# Side-chain swaps in a minibinder for a Variovorax 2'-5' RNA ligase family protein

The surface covered by the starting design is a largely hydrophobic patch between two target helices, bordered by a strand, an aspartate and a glycine-rich loop. The target is a 2'-5' RNA ligase family protein from an unclassified Variovorax, possibly a single domain of it, and the binder has 63 residues. All structures and binding effects described here are computed, not measured.

Target sequence: MRHPTQLSLDGIGAAPLPTDRLFFAILPDADAAVHAGLLAQQITAAHGLSGTPLATERLHVTLHHLGDYAGLPQDIVAAAGPALSALRFPPFEVVLDRVMTFGKVGRRPVVLGGHGSGVAGLVAFQQALLAAIGGRASGNFVPHLSLLYDEQAVPEHDVAPITWIAREFVLVHSAINQRKHGHETLARWPLRR

Starting binder sequence: MEARQTEAEFARFLERLVREGGITAPQAAFKLAQHRHPPPSNAFWLRARDADGRPVDFLIRKR

A model of the two together, with the target as the first chain:
């Protein structure tokens, strides 16, 4: 039996499946990453979750998803540095102090989030980043850091704050639907006045 | 559904924005690069299975 992996149901031609994801992110510093990892283990035990906490090097706060592509688009990557060369935004504090599950069905992320002044820097920087690359913020940005994926939801609750100073942002490449799950940092920009 | 601008049409639009001071030349180059790799319009992913039972994703376009 044949099955199509690129099927159009309306008569429009099929596109190849994406293999490469690009996004901009803020990474936790080393201490915050350790604390987030310990929190993920505590949540897993407290709620009897079957999911495995994300590896430290995969922890991040996504700022902007550029796209999913069939092959790494080298021209987009090459153009990012020049486009962002004039961006100025000072370092800012991040405070994440709530845990919840995003999504309603299936294997879903258990995330560390925040509110109010704790995430104001992330929200403001996300708007500045989008403006710097010629885009526009949509107003529905919810900053969060995924701790693990599980089918069981975790009720929203407060946790001891995990905090750091964001001093740079990164362009990340992630391979989609492959056994190797590493994130690759393609570029870094300092946050400065 | 509106047709997507060709690369040449979009490049001319971006050149005008640069001349008017609305964006910088590097920003225009970044936007042009993104234009070459559009996400599918009016599309979504449907998870199905291949002949061997492995999960595969389909890109389904809206009419």
């Amino acid at each position: 039996m044949r099955h199509p992996t690129q099927l159009s149901l309306d008569g429009i031609g099929a596109a190849p499946l994406p293999t490469d994801r690009l996004f901009f992110a803020i990474l936790p510093d080393a201490d915050a990453a350790v604390h987030a990892g310990l929190l993920a283990q505590q949540i897993t035990a407290a709620h009897g979750l079957s999911g495995t906490p994300l590896a430290t090097e995969r922890l991040h706060v996504t700022l902007h998803h550029l796209g999913d592509y069939a092959g790494l688009p080298q021209d987009i990557v090459a153009a990012a540095g020049p486009a962002l060369s004039a961006l100025r935004f000072p370092p800012f504090e991040v405070v994440l102090d709530r845990v919840m599950t995003f999504g309603k069905v299936g294997r879903r992320p258990v995330v560390l989030g925040g509110h109010g002044s704790g995430v104001a820097g992330l929200v403001a920087f996300q708007q500045a980043l989008l403006a710097a690359i010629g885009g526009r913020a949509s107003g529905n940005f919810v900053p969060h850091l995924s701790l693990l994926y599980d089918e069981q939801a975790v009720p929203e609750h407060d946790v001891a704050p995990i905090t750091w100073i964001a001093r740079e942002f990164v362009l990340v490449h992630s391979a989609i639907n492959q056994r190797k799950h590493g994130h690759e940092t393609l570029a870094r920009w300092p946050l400065r006045r | 559904m509106e047709a997507r601008q060709t690369e040449a049409e979009f490049a001319r639009f971006l050149e005008r924005l640069v001349r008017e001071g609305g964006i910088t030349a590097p920003q225009a180059a970044f936007k042009l690069a993104q234009h070459r790799h559009p996400p599918p319009s009016n599309a979504f992913w449907l998870r199905a299975r291949d002949a061997d039972g492995r999960p595969v994703d389909f890109l389904i376009r809206k009419r």

The binder's second helix lies across the patch. Its F30 rests among target L66, I76, A79, A80, A83 and I133, while its R36 and H37 engage target D75. Each candidate carries one or two binder swaps and is compared with the baseline, the best design up to that point.

## The second helix

The first candidate combines Q27→T with A33→Q and is far inferior by the score. In the baseline, Q27 hydrogen-bonds to the backbone of target A132, and A33 lies against target D75 and I76. The candidate cannot be placed reliably on the target. Threonine may be too short and glutamine too bulky, but their effects cannot be separated.

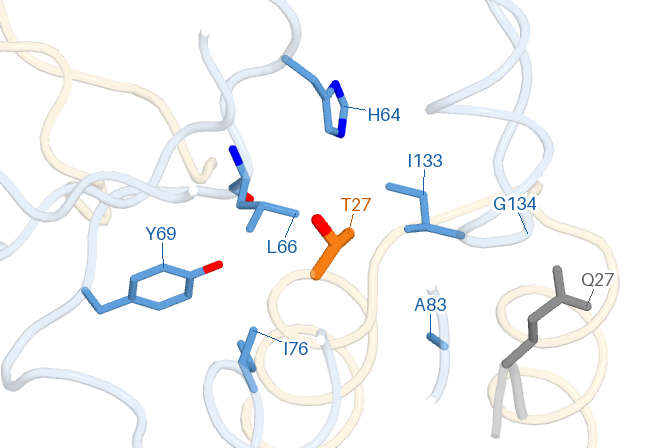
Q27→T, overlaid on the earlier pose near target A83, I133 and G134, with the old side chain gray, the new one orange and target residues blue. Each close-up shows one of several predicted models, with close polar atoms joined by dashes; the discussion ignores those that don't recur across predictions.

With H37→L, predicted binding is greatly reduced. The histidine touches target Y69, P73 and I76 and hydrogen-bonds to D75, whereas the leucine variant has no dependable binding geometry. Leucine offers neither a flat ring nor a hydrogen-bonding group, and either loss could matter.

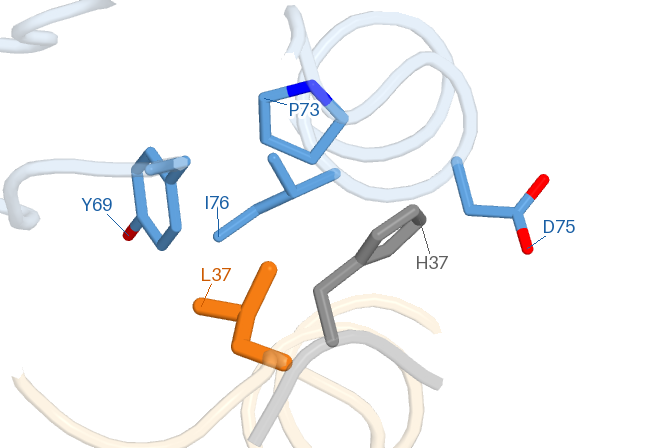
H37→L beside target Y69, P73, D75 and I76.

## The third strand and the N-terminal segment

R61→Y makes the design far more likely to bind, by the model. The arginine only grazes target I12, G13 and A15. In a different pose, the tyrosine lies against target H64 and L66 and hydrogen-bonds to the L66 backbone. A ring with a polar tip plausibly suits this edge of the patch, although the rearrangement may also contribute. This candidate becomes the baseline.

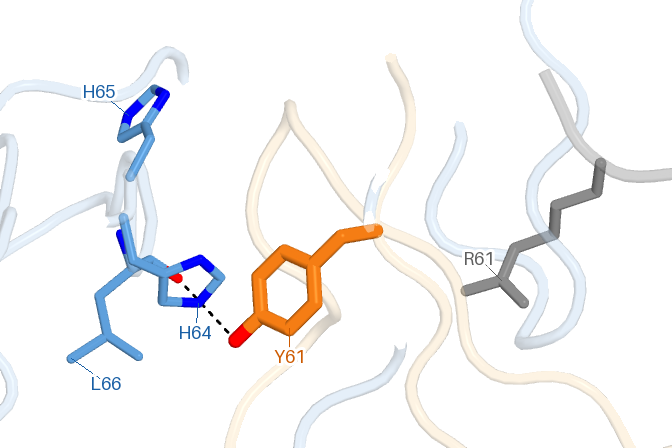
R61→Y near target H64, H65 and L66, with the old binder overlaid on the new pose.

F58→Y is predicted to destabilize the complex. In the current baseline F58 rests on target R136, but the tyrosine keeps no consistent contact. The binder shifts, bringing H37 against target Y69 while losing the packing of P40 on Y69, that of Y61 on L66, and a hydrogen bond from N42 to the target H65 backbone. The added hydroxyl may disfavor the earlier arrangement.

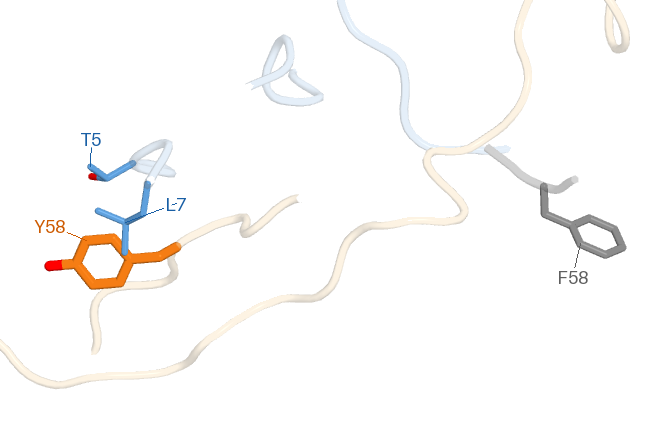
F58→Y near target T5 and L7, with the old binder overlaid on the new pose.

Pairing E15→R with F58→Y gives a far inferior score. The pose changes and the contact between position 58 and target R136 again disappears. Since the drop exceeds that of F58→Y alone, the charge reversal in the first helix probably adds a penalty. Neither E15 nor R15 steadily touches the target, so the contacts do not say why.

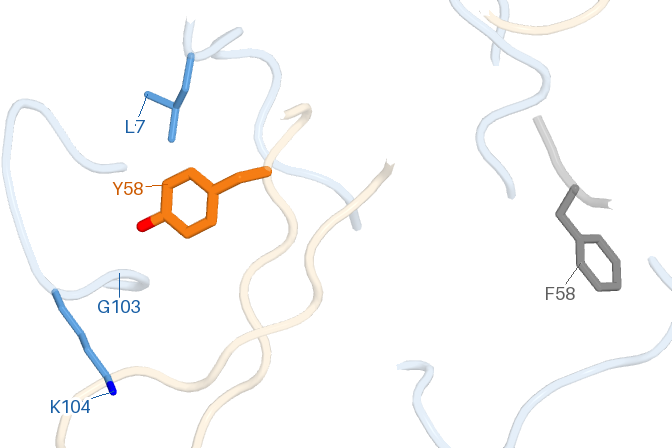
F58→Y in the E15→R candidate, near target L7, G103 and K104, with the old binder overlaid on the new pose.

When Q5→F accompanies F58→Y, predicted binding is improved. Neither new side chain holds a target contact, but the binder shifts. Q27 gains a hydrogen bond to the target A131 backbone, and both Q27 and K31 settle against target G134. In exchange, K31 loses its hydrogen bond to G134, F30 leaves target A83 and Q34 leaves target I76. Because F58→Y alone scores lower, Q5→F appears to make the difference, at least alongside Y58, perhaps through the binder's own fold. Both swaps enter the baseline.

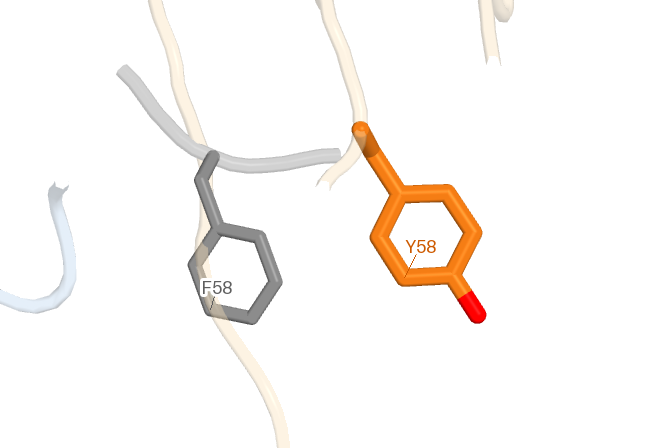
F58→Y in the Q5→F candidate, with the old binder overlaid on the new pose and no target residue close enough to draw.

The D57→Y candidate is less likely to bind, by the model. D57 forms a salt bridge with target R136, which a neutral tyrosine cannot replace, and Y57 finds no lasting partner. The pose shifts and Q27 loses its bond to target A131. The charge pair probably helps hold the strand beside the target loop.

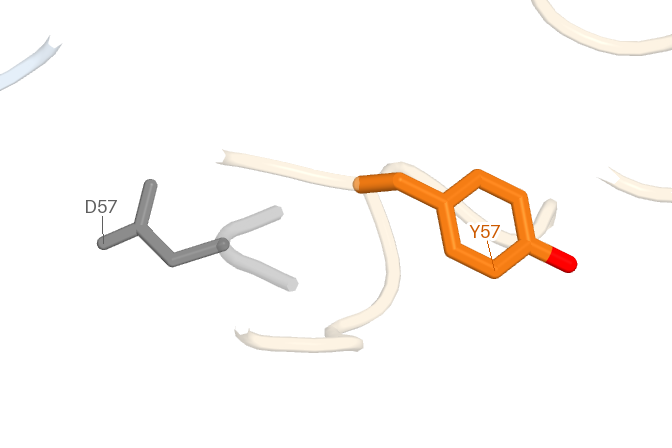
D57→Y, with the old binder overlaid on the new pose and no target residue within drawing range.

## The hydrophobic patch and the adjoining loop

H37→L together with W45→F is inferior by the score. Leucine retains only target Y69 among the histidine's partners, and F45 lacks the tryptophan's contact with target R136. The salt bridge from R36 to target D75 also breaks as the binder moves. The result agrees with the earlier H37→L candidate, but cannot by itself apportion the loss.

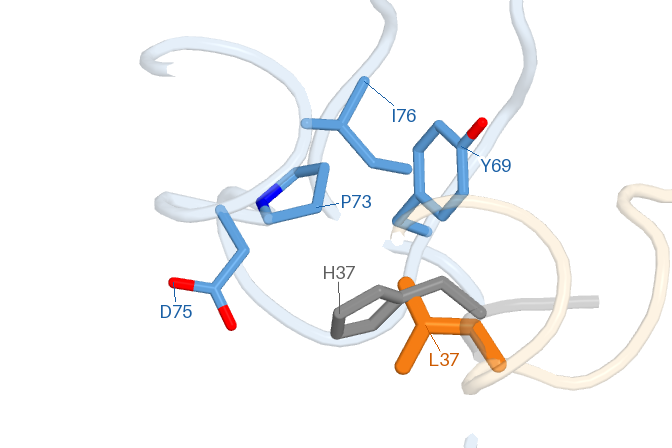
H37→L in the W45→F candidate, beside target Y69, P73, D75 and I76.

F30→Y is predicted to destabilize the complex severely. The phenylalanine is surrounded by target L66, I76, A79, A80 and I133, and with tyrosine no credible pose emerges. The likely cause is that these nonpolar side chains leave a hydroxyl little room and no hydrogen-bonding partner.

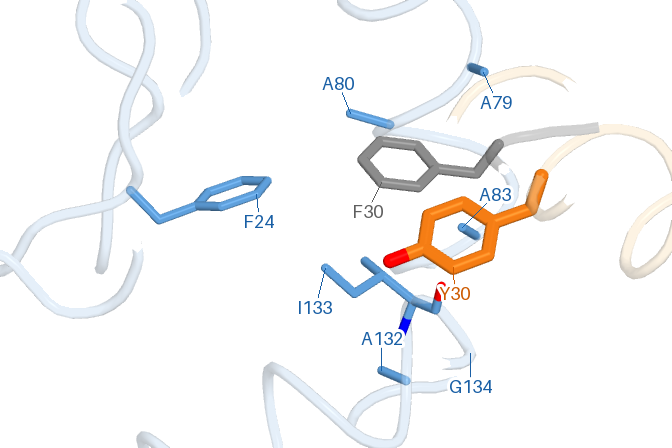
F30→Y, overlaid on the earlier pose among target F24, A79, A80, A83 and I133.

Predicted binding is reduced by L46→Y. The leucine merely brushes target G134 and the tyrosine has no stable contact, so the larger changes involve its neighbors. In the shifted pose, W45 leaves target R136 and R47 loses its backbone-to-backbone hydrogen bond with G134. R47 also moves away from the like charge of R136, apparently without enough benefit to compensate.

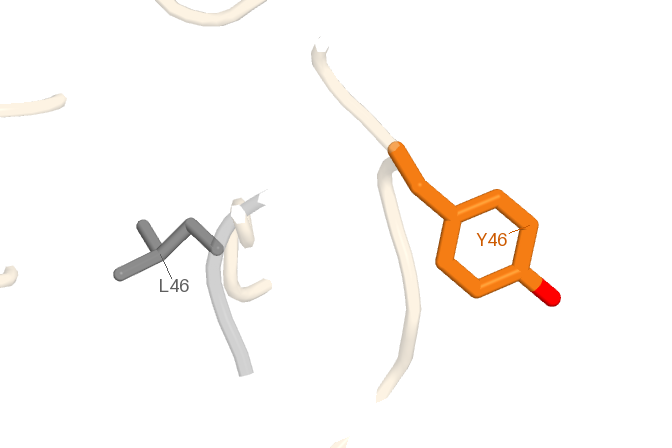
L46→Y, with the old binder overlaid on the new pose and no target residue near enough to show.

W45→F alone leaves predicted binding essentially unchanged, and the baseline keeps tryptophan. Both rings lie against target R136, suggesting that the smaller aromatic group suffices. This points to H37→L as the main liability in the earlier pairing.

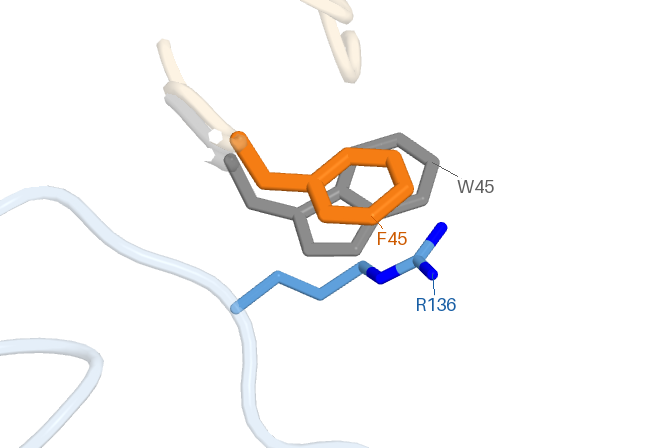
W45→F next to target R136.

The L46→K candidate is inferior by the score. Lysine gives up the marginal contact with target G134, and W45 and R47 lose the same interactions as with Y46. Two such different replacements having one effect suggests that leucine helps position the second strand against the target loop.

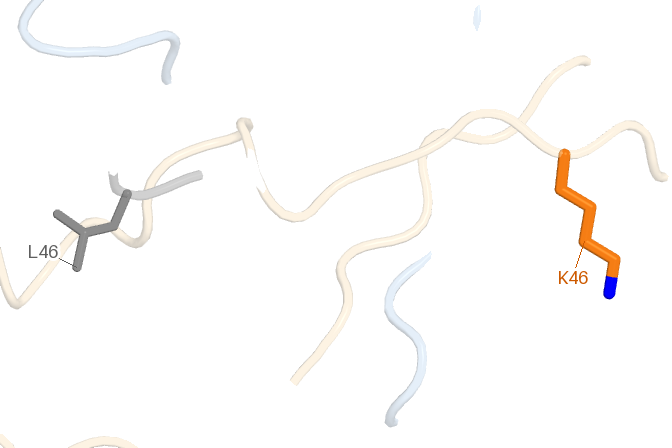
L46→K, with the old binder overlaid on the new pose and no target residue in range.

## Along the second helix and its neighbors

K31→Q lowers the modelled likelihood of binding. Glutamine keeps the lysine's contact with target G134 and adds I133, but the binder shifts and Q27 loses its hydrogen bonds to the backbone of target A131 and A132. The new packing seems a poor trade for those bonds.

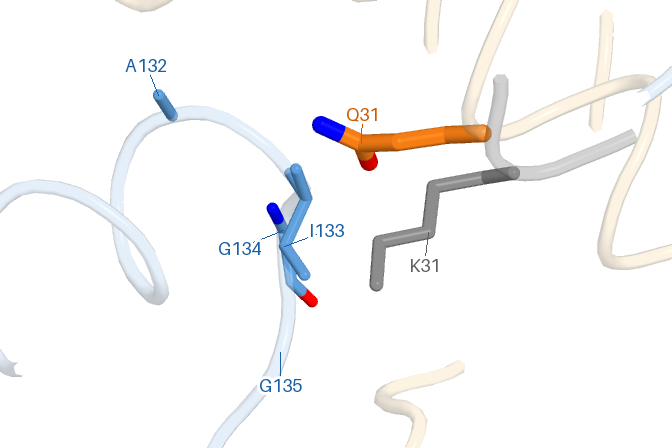
K31→Q beside target A132, I133, G134 and G135.

A33→N sharply reduces predicted binding. The alanine methyl sits against target D75 and I76, and the asparagine variant yields no trustworthy complex. A larger polar group probably does not fit where the helix approaches so closely, a reading consistent with the candidate containing A33→Q.

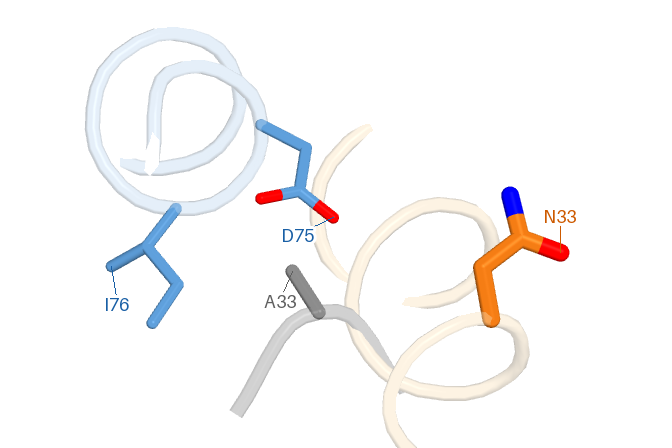
A33→N, overlaid on the earlier pose beside target D75 and I76.

With H37→N, the design is much less likely to bind, by the model. The histidine packs among target Y69, P73 and I76 while bonding to D75, but no reliable pose is found with asparagine, even though it can donate a hydrogen bond. Taken with leucine, this suggests that the site needs the imidazole's shape and polarity together.

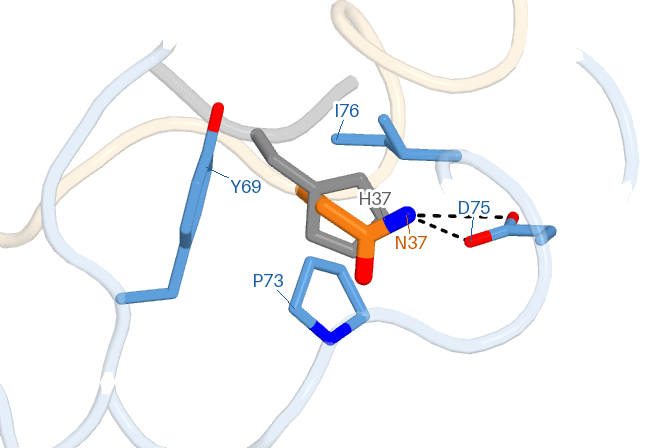
H37→N near target Y69, P73, D75 and I76.

P38→L is far superior by the score and joins the baseline. Neither residue makes a steady target contact, so the contacts leave the gain unexplained. One possibility is that removing proline's backbone constraint lets the loop directly after H37 adopt a more favorable shape.

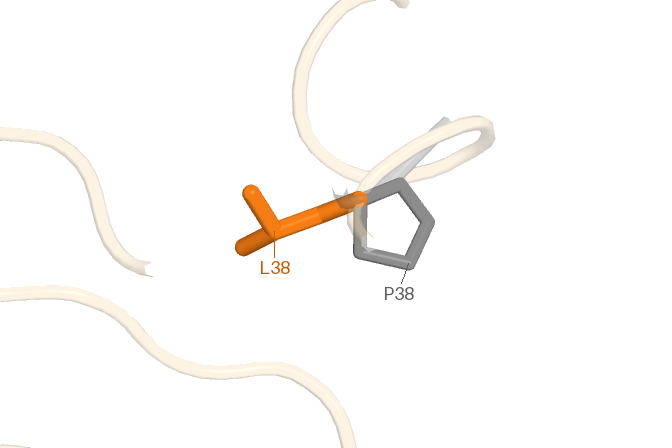
P38→L, with no target residue close enough to draw.

Predicted binding is about the same with P26→D, which is not carried forward. Proline and aspartate both touch target P82. The position lies near the start of the helix, where either residue is commonly accommodated, and it is probably exposed enough to tolerate a charge.

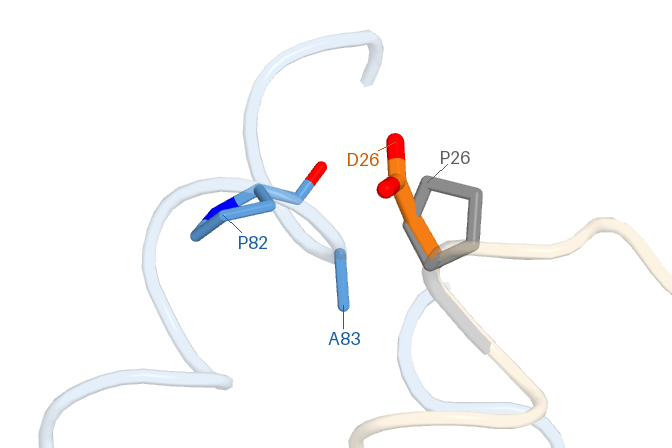
P26→D beside target P82 and A83.

The combination of Q27→F and R47→V is predicted to destabilize the complex strongly. Phenylalanine contacts target A132, I133 and G134 but cannot make glutamine's hydrogen bonds to A131 and A132. Valine loses both the backbone bond to target G134 and the packing on R136. The binder shifts, with F30 leaving target I76 and W45 leaving R136. Either swap, or both, could be responsible.

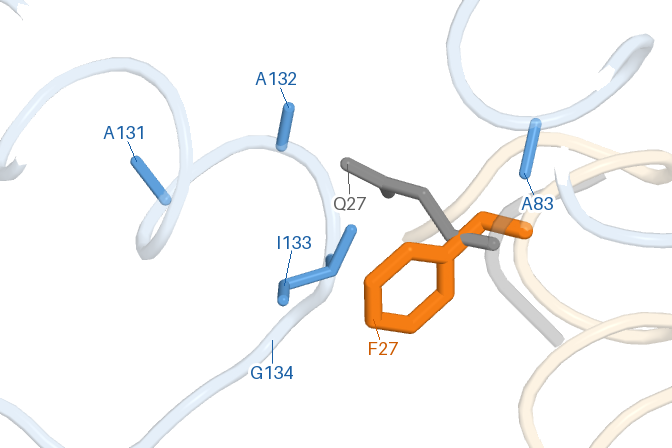
Q27→F in the R47→V candidate, near target A83, A131, A132, I133 and G134.

## The complete interface

The best design carries Q5→F, P38→L, F58→Y and R61→Y. It is far superior to the start by the score, and its interface is predicted with confidence.

Final binder sequence: MEARFTEAEFARFLERLVREGGITAPQAAFKLAQHRHLPPSNAFWLRARDADGRPVDYLIYKR

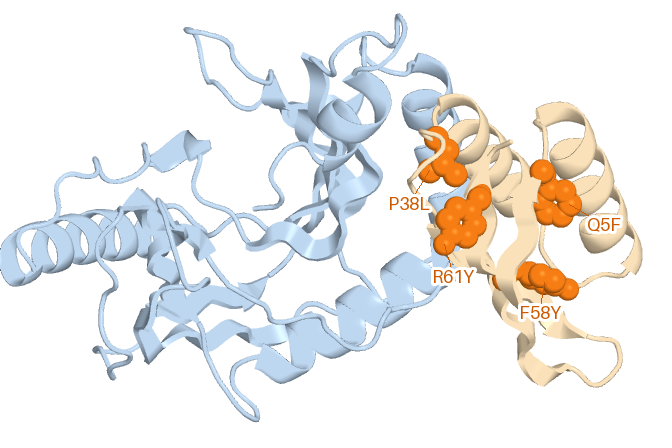
The final complex, with the target pale blue, the binder pale orange and side chains that differ from the start as orange spheres.

None of the four new side chains is among the final interface's main contacts, including Y61, which touches the target when first introduced. Their benefit may therefore come through the binder's shape and placement.

The predictions favor a helix that sets F30 into the nonpolar patch around target L66, I76 and I133, keeps a small alanine at 33, and meets target D75 with H37 and R36. At the helix's other end, they favor Q27 bonding to the backbone of target A131 and A132, with K31 against G134. Beside the target loop, they favor a backbone bond from position 47 to G134, an aromatic ring at 45 and an aspartate at 57 to meet R136, and leucine at 46. Position 26 accepts proline or aspartate, and leucine is preferred to proline at 38. The changes to avoid, by the model, are a hydroxyl at 30, a larger polar side chain at 33, loss of the imidazole at 37, and swaps that pull the strands away from target G134 and R136.